# Fitting an antibody Fv to an EthD domain-containing protein from Pseudomonas

The site on this Pseudomonas EthD domain-containing protein poses a problem of mixed chemistry. Its largely helical surface places nonpolar side chains among several glutamates and a few basic residues. A binder has to cover the nonpolar groups while giving nearby charges either a partner or access to water.

Target sequence: MFTVAFMFRRKPGLSRETFDALYEAHREVMTRESRGLVSYVQYPTRAVADVGGIVCNAGATTYDALSIYTYHCEADAVFTTQRVAVVEDSERFIDFSSMVTLAVNAHTVVEA

Starting Fv sequence: VH: DVQLKQSGPGLVQPSQSLSITCTVSGFSLDEIDIHWVRQSPGKGLEWLGVIWNSGPTNYNAAFISRLTISKDNSKSQVFFKMNSLQANDTGIYYCGRHYDDDGKGYWGQGTSVTVSS VL: DIQMTQTTSSLSASLGDRVTISCRASQDIGNYLNWYQQKPDGTVKLLIYYASNLSSGVPSRFSGSGSGTDYSLTISNLEQEDIATYFCQQIYLFPLTFGGGTKLEIK

The predicted pose of the binder on its target:
């Protein structure tokens, strides 16, 4: 298993509404075009004020989404990122200059 | 109508840099991606890279150390710069867009580049 | 890199003929394949995208077919203006590689 997290802002000039629609459409592209995809979870961000009292770091860079992908292996993740169809769809809504990429390990402490 | 018009020098000395400008009309550059391709007698057609509508690039790994693609959206211009030219870089260089939503493809007229010793 | 092979580098045919140009990929490219026409003056035109879709403004005598690793361009009712070199290109994985081309000549 290989898990990667991507955190990013929307492409400059997009409304939040348009970004959310394109991000939702991206679900189908990734399920179709990925190799070895085990799980894919989208976390579109919320305004901090909507969550009542959670302290937000003032002046921090705002992000519009967190995507977490798990692949069967690292080679499948790398292959997927080289797919033209994946890059092309991502360019519709992602500001790649903002993107933070982390390879991560998952440890489930409490299950739902 | 959409046109891609190329400009730049046709004769380059070895180890010098090549600069080509692709001027796009009929589209806004923040809506389209622009690819670069060259054709040489020995290697045929080679894809060199792309600049996406949002500004990021993908390069052919064989050229990444000496190739820069950039753009100025306000001037509708895409800039191609390749450093350290050698004789085997002689060829015709094209800018282009694969196709739009109507399935229409667009290619520049080509820039003939000769690298003389 | 995905290698694209056009085994026929030159093809000669008569006006009105039906010709087929083949292109083979070194791996499955999922119909992510374009066909281009390069005229003798160097102008390049997209003919077919996604293996079988006719580009806007291209005559219906051109058609594309194939899947997986094997693709074909067919020109029915060959005309004088079809004298050109024909290239396939995969658009599945970076770098976007081309076939070596097939030069079509009229007898």
């Amino acid at each position: 298993m290989f898990t990667v997290a991507f955190m990013f802002r929307r492409k400059p000039g997009l409304s939040r509404e348009t970004f959310d629609a394109l991000y939702e459409a991206h679900r189908e592209v990734m399920t179709r075009e990925s190799r070895g995809l085990v799980s894919y979870v989208q976390y579109p961000t919320r305004a901090v004020a909507d969550v009542g009292g959670i302290v937000c770091n003032a002046g921090a860079t705002t992000y519009d989404a967190l995507s977490i992908y798990t692949y069967h292996c690292e080679a499948d993740a790398v292959f997927t990122t080289q797919r033209v169809a994946v890059v092309e769809d991502s360019e519709r809504f992602i500001d790649f200059s903002s993107m933070v990429t982390l390879a991560v390990n998952a440890h489930t402490v409490v299950e739902a | 109508d959409v046109q891609l018009k190329q400009s730049g020098p046709g004769l380059v000395q070895p180890s010098q840099s090549l600069s080509i400008t692709c001027t796009v009309s009929g589209f806004s550059l923040d809506e389209i991606d622009i690819h670069w391709v060259r054709q040489s007698p020995g290697k045929g057609l080679e894809w060199l890279g792309v600049i996406w509508n949002s500004g990021p690039t993908n390069y052919n790994a064989a050229f990444i150390s000496r190739l820069t693609i950039s753009k100025d959206n306000s001037k509708s211009q895409v800039f191609f710069k390749m450093n350290s030219l050698q004789a085997n870089d002689t060829g015709i260089y094209y800018c282009g867009r694969h196709y739009d939503d109507d399935g229409k493809g667009y290619w520049g007229q080509g820039t003939s580049v000769t690298v003389s010793s | 890199d995905i290698q694209m092979t056009q085994t026929t580098s030159s093809l000669s045919a008569s006006l009105g003929d039906r010709v087929t140009i083949s292109c083979r990929a070194s791996q499955d490219i999922g119909n992510y394949l374009n066909w281009y026409q390069q005229k003798p003056d160097g102008t390049v035109k997209l003919l077919i995208y996604y293996a079988s879709n006719l580009s806007s403004g291209v005559p219906s005598r051109f058609s594309g077919s194939g899947s997986g690793t094997d693709y074909s361009l067919t020109i029915s009712n060959l005309e004088q203006e079809d004298i050109a070199t024909y290239f396939c290109q995969q658009i599945y994985l970076f770098p976007l590689t081309f076939g070596g081309g097939t030069k079509l000549e009229i007898k």

All structures and binding outcomes here come from computation, with no experimental measurement. Binder residues are marked HC (heavy chain) or LC (light chain), and unmarked residues belong to the target. Numbering is sequential along each chain and follows no antibody scheme.

In the starting model, CDR-H2 faces Lys11, Val87, Glu88 and Glu91, while the light chain meets Glu33 and the stretch from Phe79 to Ala85. Each mutant adds one edit to the running best, initially the starting Fv, and is compared with it.

## HC asparagine 53 to aspartate

HC Asn53, in CDR-H2, only grazes Lys11 and Glu91. In our computational screen, aspartate is predicted to weaken binding greatly. The mutant has no reliably placed complex and is set aside. One possible reason is that repulsion from Glu91 outweighs any attraction to Lys11.

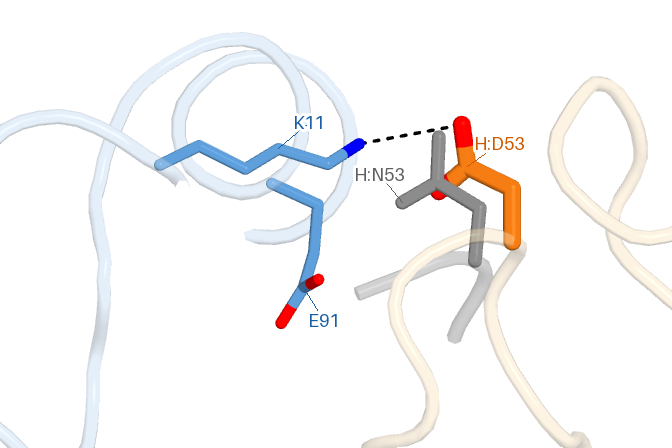
HC asparagine 53 to aspartate near Lys11 and Glu91, with the old side chain in gray, the new one in orange and target residues in blue. These views use one predicted model apiece and draw its polar contacts as dashes; the text follows the consensus of the predictions, so the two can differ.

## LC phenylalanine 94 to glutamate

LC Phe94, in CDR-L3, rests against Gln82, Val84 and Val87. Computed against the running best, glutamate is strongly negative for binding. No dependable pose emerges, and phenylalanine stays. The two valines offer a carboxylate nothing in exchange for the water it would shed, which probably explains the loss.

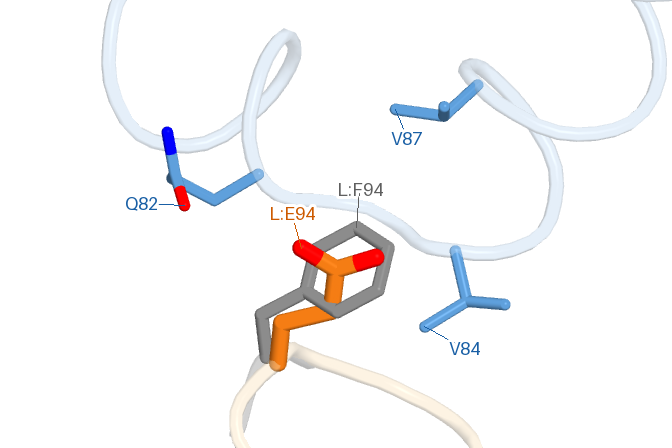
LC phenylalanine 94 to glutamate, with Gln82, Val84 and Val87.

## LC isoleucine 91 to leucine

LC Ile91, in CDR-L3, makes marginal contact with Val84. With leucine, predicted binding is essentially unaffected, and the edit is not carried forward. Leucine brushes Val84 just as lightly, while elsewhere HC Tyr99 comes to lie against Glu88. The position seems to tolerate a change of branching when size and nonpolar character are preserved.

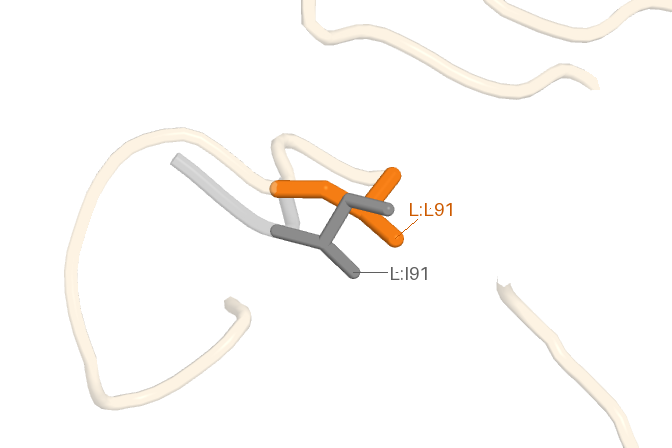
LC isoleucine 91 to leucine, with no target residue near enough to be drawn.

## LC tyrosine 92 to lysine

LC Tyr92, in CDR-L3, lies against Phe79 and Arg83 and forms hydrogen bonds involving the backbone with Arg83 and Val84. In the lysine variant, predicted recognition of the target is far poorer. Its placement is uncertain, so tyrosine is retained. Lysine removes a broad packing surface and could bring positive charge close to Arg83, although the loss may reflect a more specific need for tyrosine.

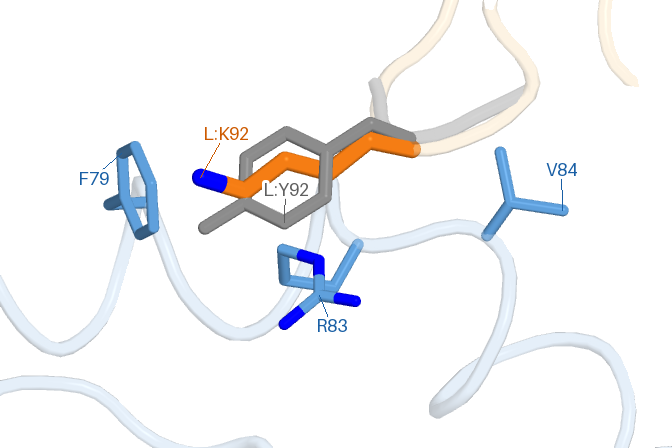
LC tyrosine 92 to lysine, with Phe79, Arg83 and Val84.

## LC tyrosine 32 to valine

LC Tyr32, in CDR-L1, hydrogen-bonds to Glu33 and packs against both Glu33 and Ala85. Valine is predicted to weaken binding severely. The model cannot settle on a complex, and the edit is dropped. Valine has neither the hydroxyl nor the reach of tyrosine, so it presumably forfeits the hydrogen bond and much of the packing together.

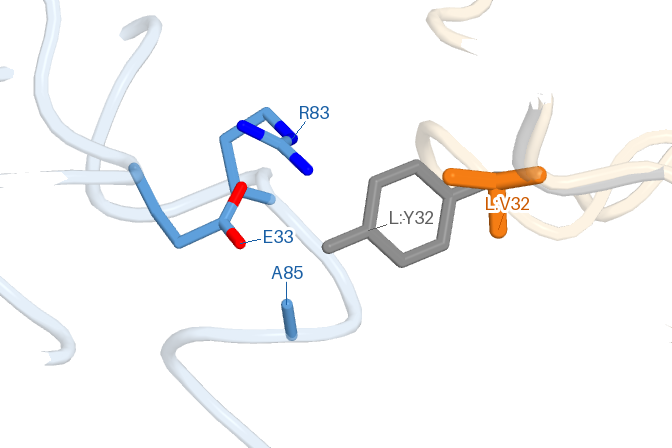
LC tyrosine 32 to valine, with Glu33, Arg83 and Ala85.

## HC serine 54 to arginine

HC Ser54, in CDR-H2, sits against Lys11 and hydrogen-bonds to Glu91. Relative to the running best, the computed effect of arginine on binding is sharply negative. No credible pose results, and serine remains. Although arginine could in principle pair with Glu91, it may be too bulky here and would add positive charge beside Lys11.

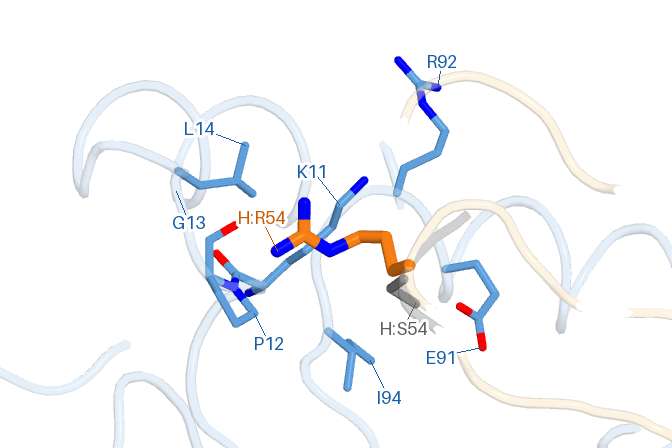
HC serine 54 to arginine, with surrounding target residues including Lys11, Glu91 and Arg92.

## HC asparagine 58 to arginine

HC Asn58, in CDR-H2, has only a glancing contact with Val87. With arginine, predicted binding is better, and this mutant becomes the running best. The longer side chain lightly touches Thr81 and Gln82 as well as Val87. Elsewhere, HC Tyr99 gains a hydrogen bond to Glu88, while HC Trp52 loses its packing on Glu88 and HC Pro56 its packing on Glu91. The gain may come from this resettling of the heavy chain, since the arginine's own contacts are slight.

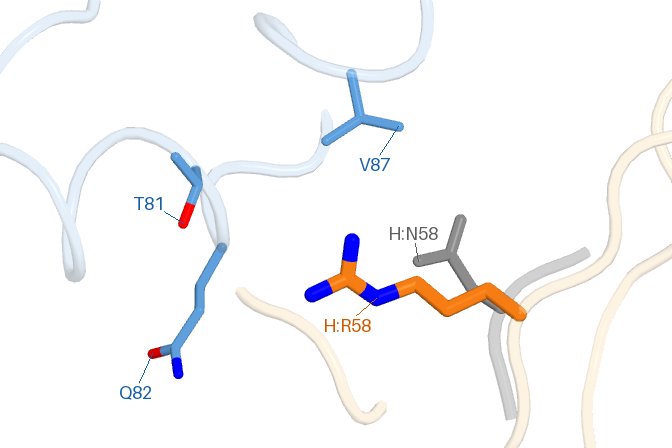
HC asparagine 58 to arginine, with Thr81, Gln82 and Val87.

## LC isoleucine 91 to glycine

LC Ile91 still lies at the margin of Val84. In the glycine variant, predicted recognition is poorer, so isoleucine is kept. The faint contact with Val84 persists, but the hydrogen bond from HC Tyr99 to Glu88 disappears. Given that leucine is tolerated, nonpolar bulk here probably supports the surrounding loops more than it engages the target.

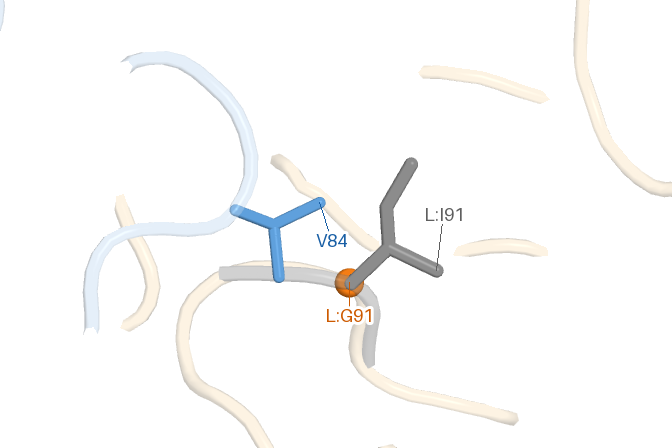
LC isoleucine 91 to glycine, with Val84.

## LC tyrosine 92 to phenylalanine

This edit removes only the hydroxyl from LC Tyr92, which packs on Phe79 and Arg83 and makes the backbone-mediated bonds with Arg83 and Val84. The screen predicts that it greatly weakens binding. The mutant lacks a trustworthy pose and is discarded. Phenylalanine keeps both ring and backbone, so the contacts do not readily explain a loss this large. With the lysine result, it suggests that the whole phenol group matters.

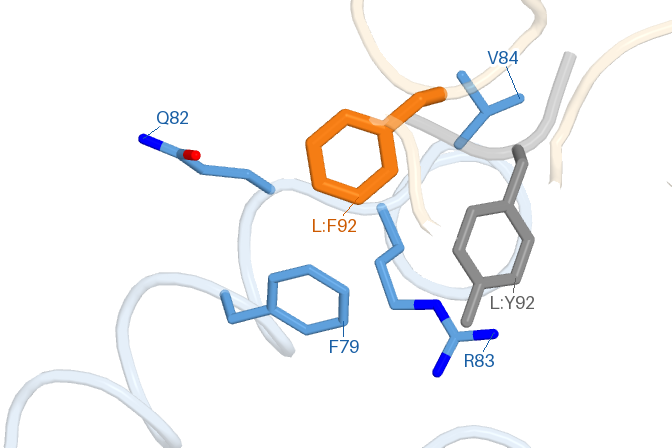
LC tyrosine 92 to phenylalanine, with Phe79, Gln82, Arg83 and Val84.

## HC proline 56 to arginine

In the running best, HC Pro56 of CDR-H2 just skims Glu91 and Phe96. The computed outcome for arginine is positive for binding, and the edit joins HC Arg58 in a new running best. HC Arg56 forms a salt bridge with Glu91 and packs against Phe96, and HC Arg58 gains a hydrogen bond to the Thr81 backbone. HC Ser54 no longer packs on Lys11, and HC Tyr99 loses its bond to Glu88. Serving a carboxylate and an aromatic ring with one side chain appears to outweigh these losses.

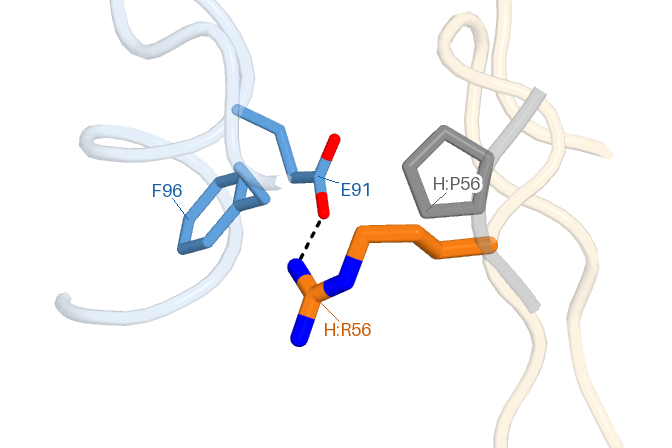
HC proline 56 to arginine, with Glu91 and Phe96.

## HC asparagine 53 to aspartate, alongside HC Arg56 and HC Arg58

With both arginines present, HC Asn53 hydrogen-bonds to Lys11. Under the edit to aspartate, predicted binding is better, and this mutant becomes the running best. HC Asp53 forms a salt bridge with Lys11, although it also lies near the like charge of Glu91. HC Tyr99 regains its bond to Glu88, while HC Arg58 loses its bond to Thr81.

The same edit is predicted to be highly damaging in the starting Fv. Plausibly, position 53 is now better aligned with Lys11, and HC Arg56 offsets the charge of Glu91. Neither arginine is tested alone with the aspartate, so their roles cannot be separated.

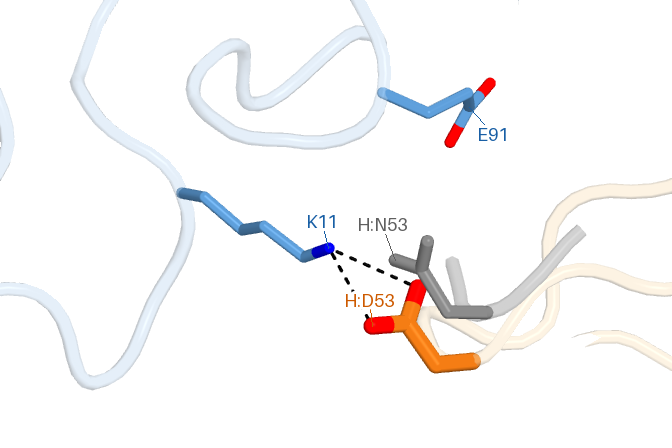
HC asparagine 53 to aspartate, with Lys11 and Glu91.

## HC lysine 104 to isoleucine

HC Lys104, in CDR-H3, has no persistent contact with the target. In the isoleucine variant, predicted recognition is poorer, and lysine stays. Isoleucine makes no steady contact either, but Glu88 exchanges its hydrogen bond with HC Tyr99 for one with HC Trp52. The effect is presumably indirect, perhaps through the shape or charge of this aspartate-rich loop.

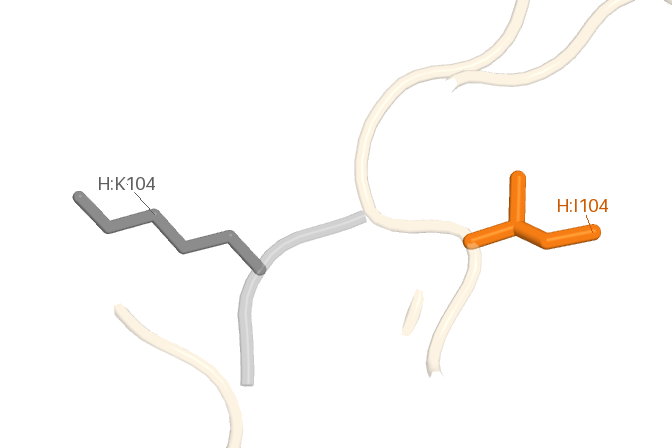
HC lysine 104 to isoleucine, with no target residue within drawing range.

## HC arginine 56 to leucine

HC Arg56 packs against Glu91 and Phe96 and forms a salt bridge with the former. Leucine is predicted to weaken binding and is not adopted. It preserves the packing on Phe96 but loses the contacts with Glu91, which suggests that nonpolar contact supplies only part of what arginine contributes.

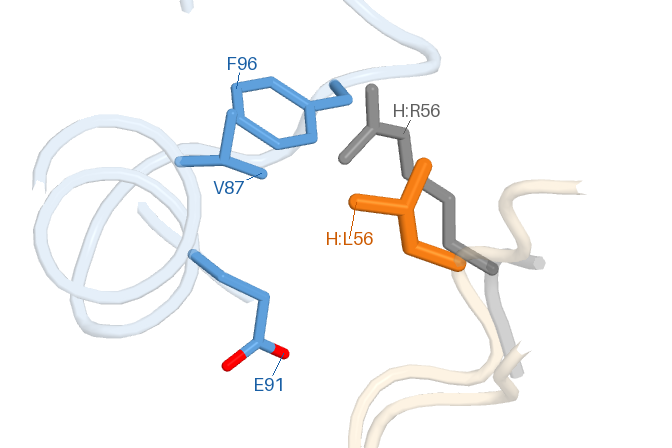
HC arginine 56 to leucine, with Val87, Glu91 and Phe96.

## HC arginine 56 to glutamate

This edit reverses the charge of the side chain that pairs with Glu91 and lies on Phe96. Against the running best, the computed outcome is strongly negative for binding. No well-defined complex is obtained, and arginine stays. Glutamate would replace the salt bridge with repulsion, in a region already holding the charges of Glu91 and HC Asp53.

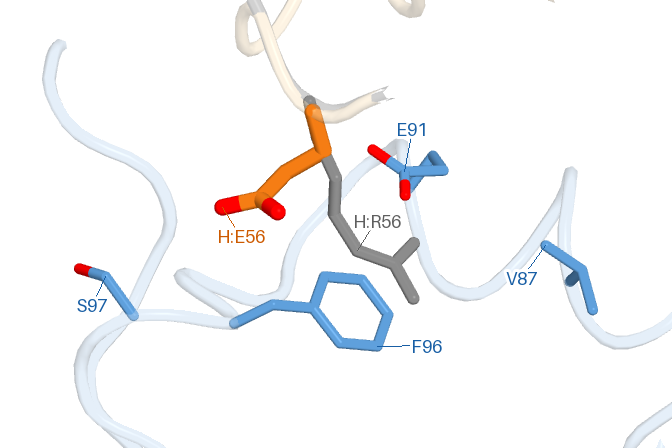
HC arginine 56 to glutamate, with Val87, Glu91, Phe96 and Ser97.

## LC leucine 93 to tryptophan

LC Leu93, in CDR-L3, nestles against Phe79, Gln82 and Arg83. With tryptophan, predicted binding is much worse, so leucine is retained. Of the three packing contacts, only that with Gln82 survives. The large, rigid indole probably cannot fit where leucine does.

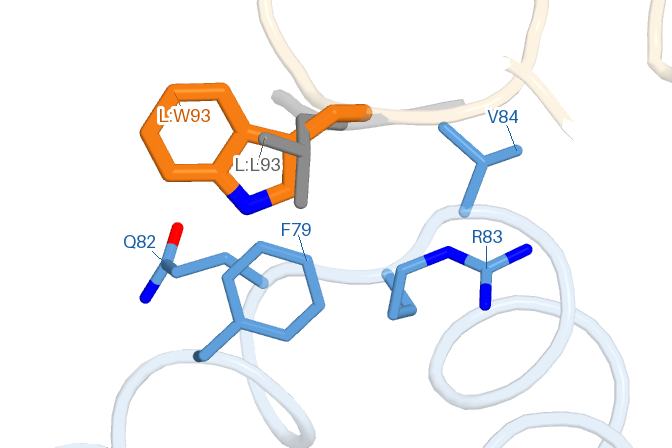
LC leucine 93 to tryptophan, with Phe79, Gln82, Arg83 and Val84.

## HC arginine 56 to lysine

This edit keeps the positive charge with which HC Arg56 engages Glu91 while packing on that residue and Phe96. In the lysine variant, predicted recognition is poorer, and the running best stands. Lysine retains the salt bridge and the contact with Phe96 but no longer packs against Glu91. Charge alone thus seems insufficient, and the flat guanidinium of arginine may offer broader contact and more hydrogen-bond donors.

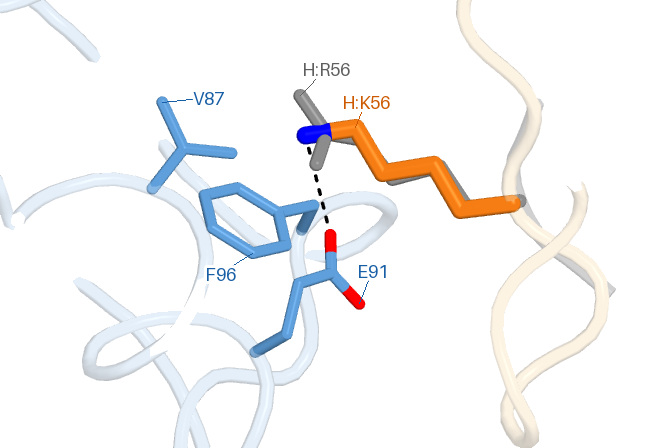
HC arginine 56 to lysine, with Val87, Glu91 and Phe96.

## The resulting design

The best design overall carries three CDR-H2 edits: HC asparagine 58 to arginine, HC proline 56 to arginine and HC asparagine 53 to aspartate. It is predicted to bind far better than the starting Fv, with a confidently modelled interface.

Final Fv sequence: VH: DVQLKQSGPGLVQPSQSLSITCTVSGFSLDEIDIHWVRQSPGKGLEWLGVIWDSGRTRYNAAFISRLTISKDNSKSQVFFKMNSLQANDTGIYYCGRHYDDDGKGYWGQGTSVTVSS VL: DIQMTQTTSSLSASLGDRVTISCRASQDIGNYLNWYQQKPDGTVKLLIYYASNLSSGVPSRFSGSGSGTDYSLTISNLEQEDIATYFCQQIYLFPLTFGGGTKLEIK

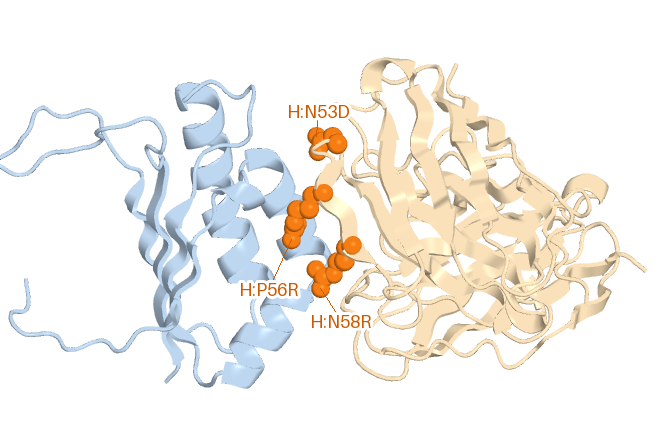
The final complex, with the target in pale blue, the binder in pale orange and the side chains that differ from the start as orange spheres.

## What the target asks of a binder

On the light chain, the predictions favor keeping the starting residues. LC Tyr32 supplies a ring and hydroxyl for Glu33 and Ala85, LC Tyr92 and the moderately sized LC Leu93 cover Phe79 and Arg83, and LC Phe94 gives Val84 and Val87 a nonpolar face. LC position 91 appears to need aliphatic bulk for support.

On the heavy chain, they favor placing each charge individually. Arginine at HC position 56 serves both Glu91 and Phe96, arginine at HC position 58 helps despite little direct contact, and aspartate at HC position 53 pairs with Lys11, a benefit seen only with both arginines present. HC Trp52 packs on Val87 and Glu91, and HC Tyr99 bonds to Glu88, though neither is varied here. HC Asp33 and HC Asp101 remain close to the like charge of Glu88, at an untested cost.

The predictions argue against acidic side chains at LC position 94 and HC position 56, and against oversized replacements for HC Ser54 and LC Leu93. They also disfavor giving up either light-chain interface tyrosine, even for phenylalanine at LC position 92, and stripping residues such as LC Ile91 or HC Lys104 of their bulk or charge merely because they make little contact with the target.